# Reading a minibinder interface with a MafI family immunity protein

The target was a MafI family immunity protein from an Actinomycetota bacterium.

Target sequence: MDRVDLEGRLMTFGASVADRLTDDQRSWFAEFIAAGEYGIALEMLADWLSEADAPVFPAERTEAAALSKSMGNEERVVGPLNLCPDHPG

Starting binder sequence: KKKRKKKLKKEVKEIMEENEDEFEDYEKVMEEVLEIVEENDDPNEIEAKLMDIFDPSQSKGYRRVIADIYRALRQNRREERRRRRRRRRR

All structures and effects described here were computed, and none was confirmed by experiment.

## The middle of binder helix 4

The first candidate carried Tyr70Asn and Arg71His. Binder Tyr70 had rested against target Trp28 and Met44, while Arg71 sat near the target's likewise positive Arg76. The predicted effect was large and positive. Asn70 only grazed Met44, but His71 hydrogen-bonded to target Asp47 and Arg76. Relief of charge repulsion plausibly helped, although neither mutation was tested alone. This became the template, the design on which further mutations were made.

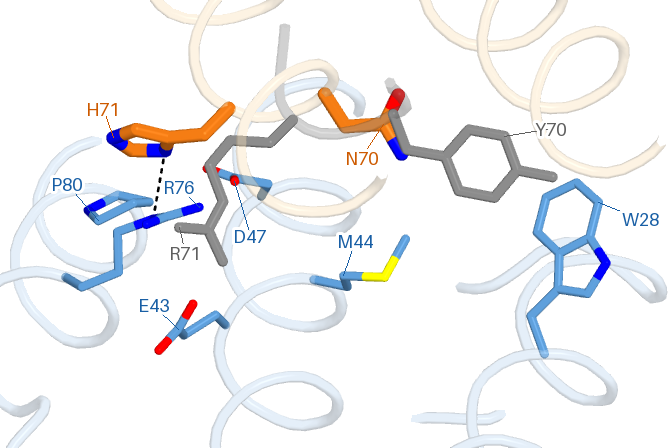
Arg71His and Tyr70Asn near target Trp28, Met44, Asp47 and Arg76, with old side chains gray, new ones orange and target residues blue. Dashes in these pictures mark polar contacts in a single prediction; only those that persist from model to model count as bonds in the text.

Glu47Lys and Arg74Lys came next. Glu47, in helix 3, had touched target Trp28 and hydrogen-bonded to Trp48; Arg74 lay against target Asp47 and Glu51. This candidate badly underperformed the template in silico. No reliable binding arrangement emerged, so contacts could not explain why.

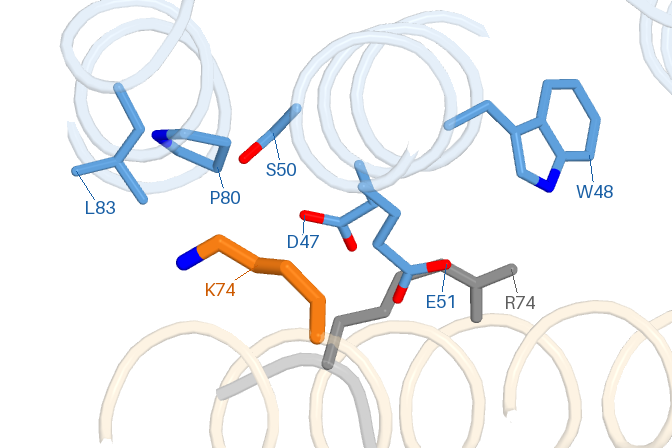
Arg74Lys beside target Asp47, Trp48 and Glu51.

## Around target Phe32, Ile40 and Glu43

Pro43Ser, Arg64Gln and Asp68Pro were combined. Pro43 had brushed target Glu51, Arg64 had touched target Ile40 and formed a salt bridge with Glu43, and Asp68 had paired with target Arg76. The set was predicted to destabilize the complex greatly. Both salt bridges disappeared, and proline may also have distorted helix 4.

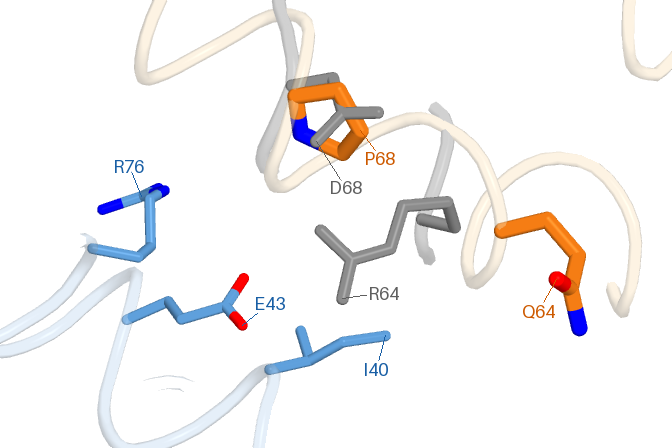
Arg64Gln and Asp68Pro with target Ile40, Glu43 and Arg76.

Met51Trp, Arg63Leu and Arg82Lys changed residues that had met, respectively, target Trp28 and Phe32, Phe32 and Glu37, and faintly Leu83. A weaker binder was expected. Trp51 added target Glu31, while Leu63 kept only Phe32 and Lys82 had no stable partner. Losing Glu37 may have contributed.

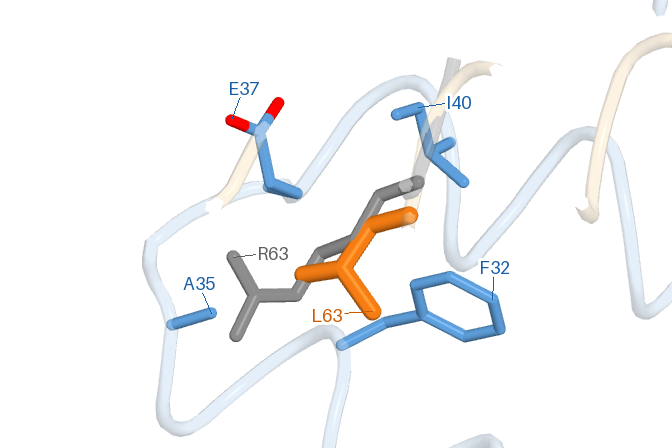
Arg63Leu near target Phe32, Ala35 and Glu37.

Arg63Ile and Asp68Asn replaced the arginine against target Phe32 and Glu37 and the aspartate paired with target Arg76. The predicted effect was strongly negative. Ile63 retained only Phe32, and Asn68 made no lasting contact, suggesting a cost to removing two charges that complemented the target.

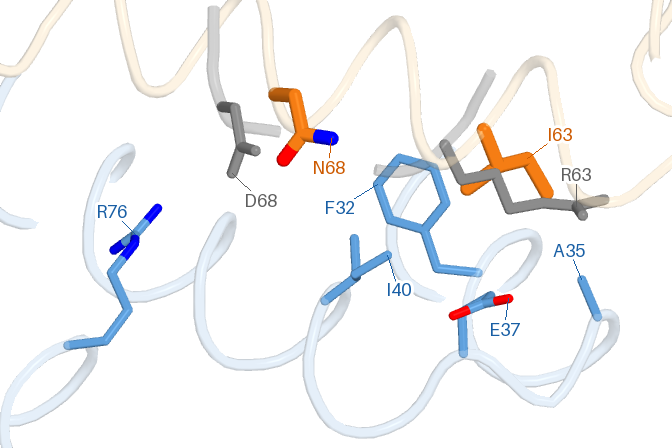
Arg63Ile and Asp68Asn with target Phe32, Glu37 and Arg76.

Another candidate joined Glu47Leu, Arg63Tyr and Arg64Glu, at positions facing the target's Trp28/Trp48, Phe32/Glu37 and Ile40/Glu43 pairs. It underperformed in silico. Leu47 touched only Trp28, Tyr63 spread across target Phe32, Ala35 and Glu37, and Glu64 scarcely reached Ile40. Turning Glu43's positive partner into another acid was a likely liability.

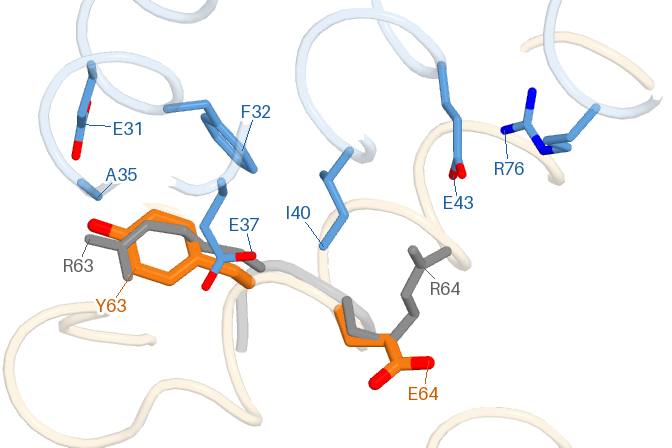
Arg63Tyr and Arg64Glu near target Phe32, Glu37, Ile40 and Glu43.

Asn44Phe, Asp55Gly and Arg64Ser followed. Asn44 had skimmed target Gln25, loop residue Asp55 lay near target Glu31, and Arg64 bridged to target Glu43. This was expected to be a far weaker binder. Its placement was uncertain, so blaming the missing arginine would be a guess.

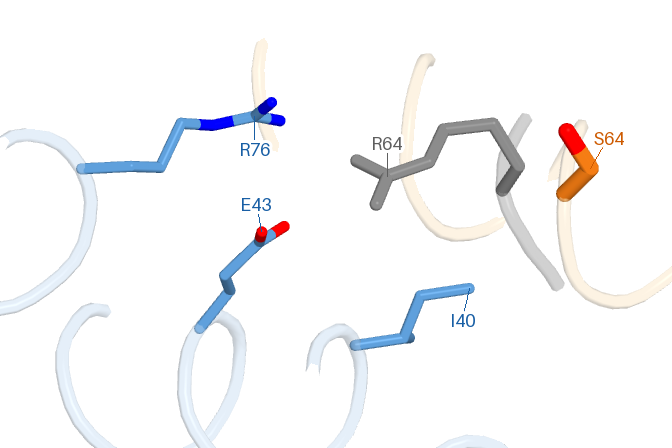
Arg64Ser with target Ile40, Glu43 and Arg76.

Arg64Asn and Asn70Val altered the partner of target Ile40 and Glu43 and a light contact with target Met44. The pair was predicted to destabilize the complex. Asn64 kept Ile40 without the salt bridge, and Val70 found no steady partner. Touching Ile40 was perhaps insufficient without the charge.

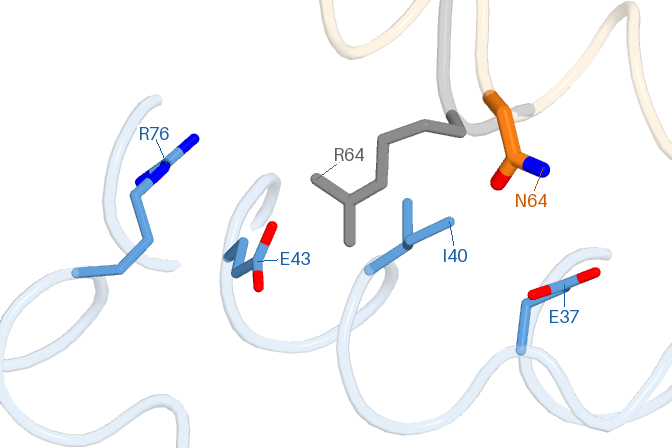
Arg64Asn beside target Ile40 and Glu43.

Arg64Leu, Asp68Thr and Arg82His replaced the salt-bridge partners of target Glu43 and Arg76, plus a residue grazing target Leu83. In silico, the candidate underperformed by a wide margin. It could not be placed reliably, possibly because both charge pairs were removed at once.

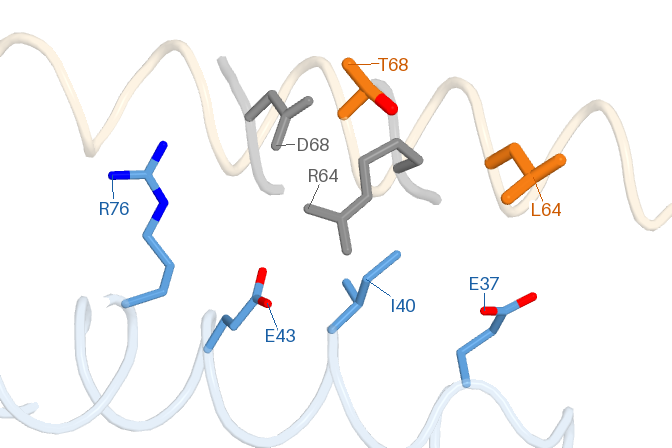
Arg64Leu and Asp68Thr near target Ile40, Glu43 and Arg76.

## The target's tryptophans and Met44

Glu47Arg, Arg63Gln and Arg74Ile changed side chains lying against the target's Trp28/Trp48, Phe32/Glu37 and Asp47/Glu51 pairs. The predicted effect was negative. All those neighbors remained, Arg47 gained a salt bridge to Glu51, and Ile74 also reached Trp48, whose hydrogen bond passed from binder position 47 to Asn70. These contacts did not readily explain the decline.

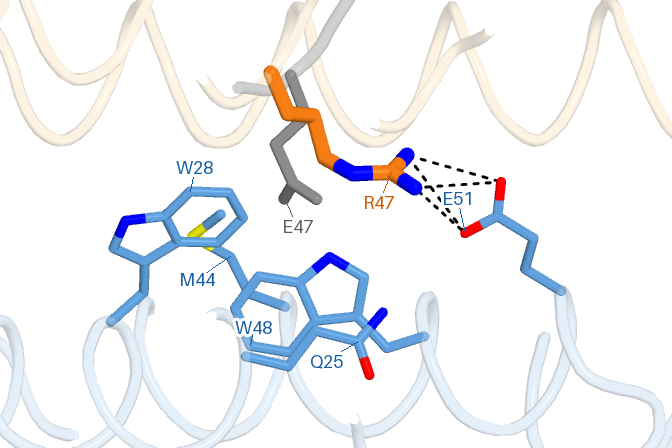
Glu47Arg among target Trp28, Trp48 and Glu51.

Arg64Met came with Ala67Glu. Arg64 had paired with target Glu43, while small Ala67 nestled against target Met44, its backbone hydrogen-bonded to target Arg76. A much weaker binder was expected. Met64 lost steady contact, and Glu67 paired with Arg76 but sat near negative Glu43. That repulsion, and the loss of binder His71's hold on target Asp47, may have outweighed the new bridge.

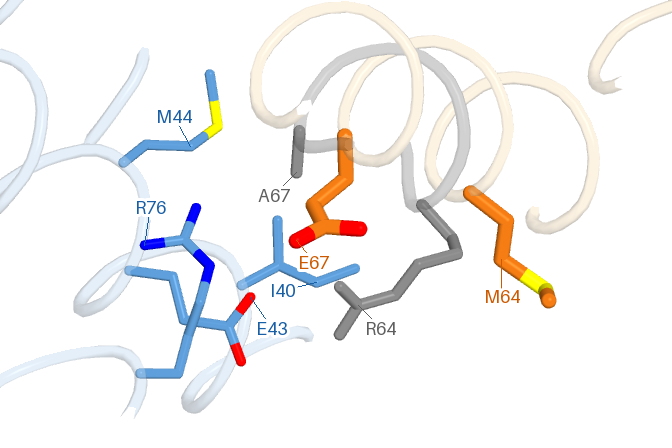
Ala67Glu and Arg64Met with target Ile40, Glu43, Met44 and Arg76.

Met51Asp, Ala67Tyr and Arg82Thr altered residues touching target Trp28 and Phe32, Met44, and marginally Leu83. They were predicted to destabilize the complex severely, and no dependable pose was found. A charge against aromatic rings or crowding at position 67 could have been responsible.

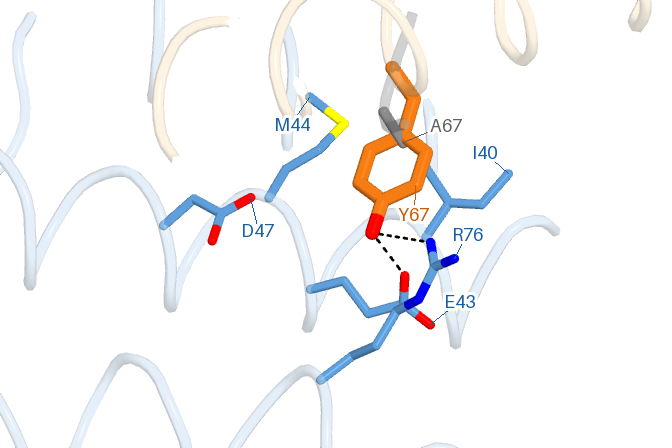
Ala67Tyr near target Ile40, Met44 and Arg76.

Next came Pro43Asn, Met51Leu and Ile66Trp. Pro43 and Ile66 had only brushed target Glu51 and Met44, whereas Met51 leaned on target Trp28 and Phe32. The candidate underperformed in silico. Asn43 hydrogen-bonded to Glu51 and Trp66 reached Trp28, Phe32 and Met44, but Leu51 lost Phe32. The cause was unclear, and added contacts did not ensure a better prediction.

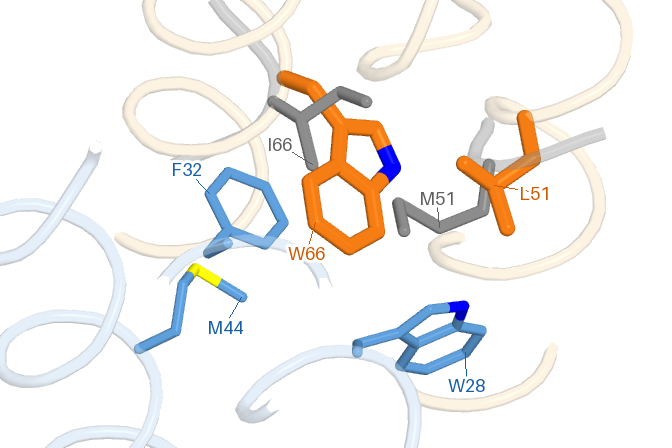
Met51Leu and Ile66Trp with target Trp28, Phe32 and Met44.

Arg64Phe and Arg74Ala removed one arginine beside target Ile40 and Glu43 and another beside target Asp47 and Glu51. The predicted effect was sharply negative. With no trustworthy arrangement to inspect, loss of the Glu43 pairing remained only a possible cause.

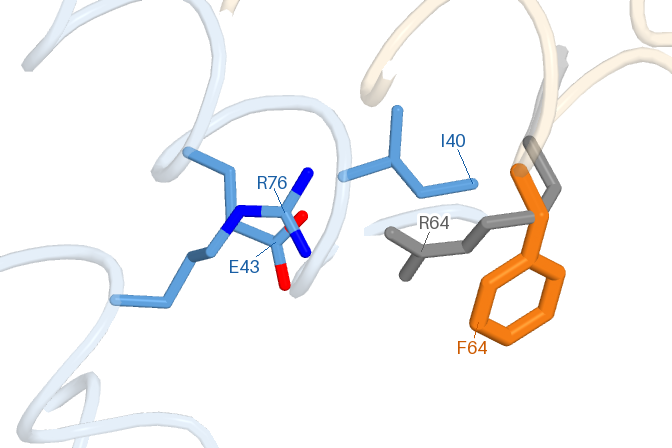
Arg64Phe beside target Ile40, Glu43 and Arg76.

Glu47Leu and Arg63Tyr returned, now with Arg74Val. The old residues had contacted the target's Trp28/Trp48, Phe32/Glu37 and Asp47/Glu51 pairs. This candidate was expected to be a much stronger binder and became the template. Leu47 lay against target Trp28, Met44 and Trp48, Tyr63 covered target Phe32, Ala35 and Glu37, and Val74 kept its predecessor's neighbors. Better nonpolar packing probably helped. The earlier candidate with Leu47 and Tyr63 had carried Glu64 and Arg74, so keeping Arg64, introducing Val74, or both made the difference.

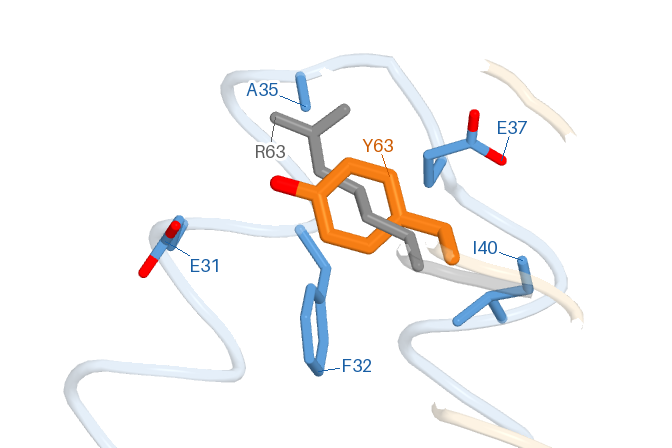
Arg63Tyr with target Phe32, Ala35 and Glu37.

## Binder position 67 and target Glu43

On this template, Asn44Phe, Arg64Leu and Ala67Arg were combined. Asn44 had hydrogen-bonded to target Gln25, Arg64 paired with target Glu43, and Ala67 touched target Ile40 and Met44. The mutations were predicted to destabilize the complex. Phe44 moved to target Trp48 and Glu51, Leu64 kept Ile40, and Arg67 took over the Glu43 bridge near positive target Arg76. Losing the Gln25 bond may have mattered.

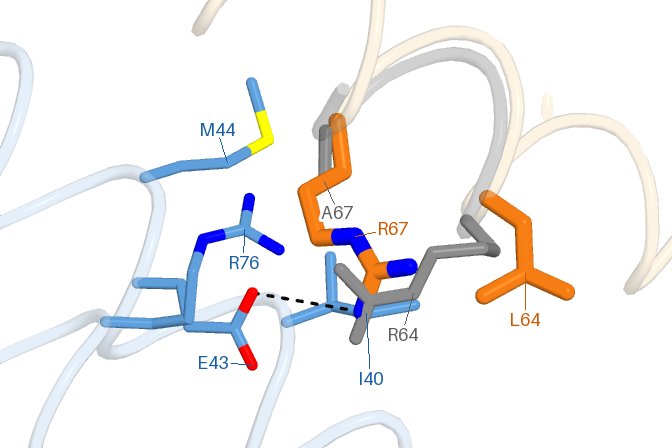
Ala67Arg and Arg64Leu near target Ile40, Glu43, Met44 and Arg76.

Ala48Lys, Lys60Arg and Ala67Arg changed residues that had touched target Trp28, grazed Glu37, and met Ile40 and Met44, respectively. The predicted effect was essentially neutral, and the template was kept. Lys48 added a salt bridge to target Asp24, Arg60 had no stable contact, and Arg67 paired with target Glu43 as binder Arg64 let go. The two arginines seemingly traded roles.

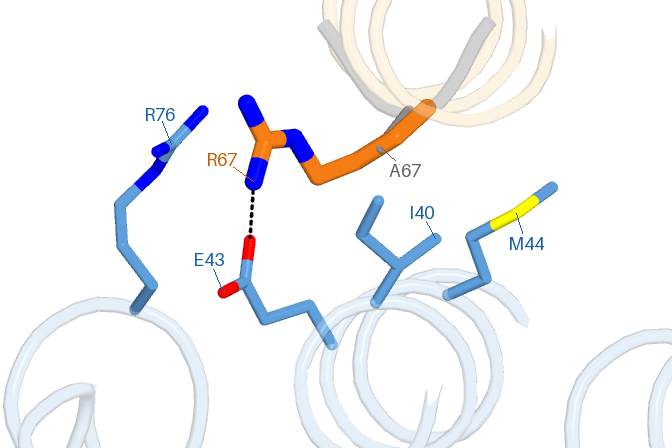
Ala67Arg with target Ile40, Glu43, Met44 and Arg76.

## The interface as a whole

The best design carried Glu47Leu, Arg63Tyr, Tyr70Asn, Arg71His and Arg74Val. It far outperformed the start in silico, with a confidently predicted interface.

Final binder sequence: KKKRKKKLKKEVKEIMEENEDEFEDYEKVMEEVLEIVEENDDPNEILAKLMDIFDPSQSKGYYRVIADINHALVQNRREERRRRRRRRRR

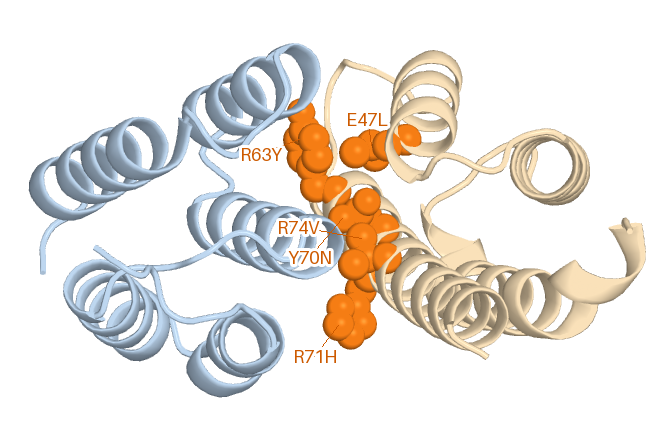
The final complex, with the target pale blue, the binder pale orange and side chains that differ from the start as orange spheres.

The predictions favored nonpolar binder residues over the target's aromatic surface: Leu47, Ala48 and Met51 against Trp28, with Leu47 also reaching Met44 and Trp48. Nearby, the binder's broad Tyr63 ring covered target Phe32, Ala35 and Glu37, and its polar Asn44 bonded to target Gln25.

Along helix 4, they favored positive Arg64 for target Glu43, small Ala67 against target Ile40 and Met44, hydrogen-bonding His71 beside target Asp47 and Arg76, and compact Asn70 and Val74. Binder Arg77, Arg78 and Arg81 complemented the target's acidic Glu51 and Asp53.

The changes to avoid were replacements of binder Met51, Arg64 or Asp68, and glutamate or tyrosine at position 67, all of which appeared only in candidates that underperformed in silico. Because mutations always came in groups, these preferences were better supported as combinations than as rules for single residues.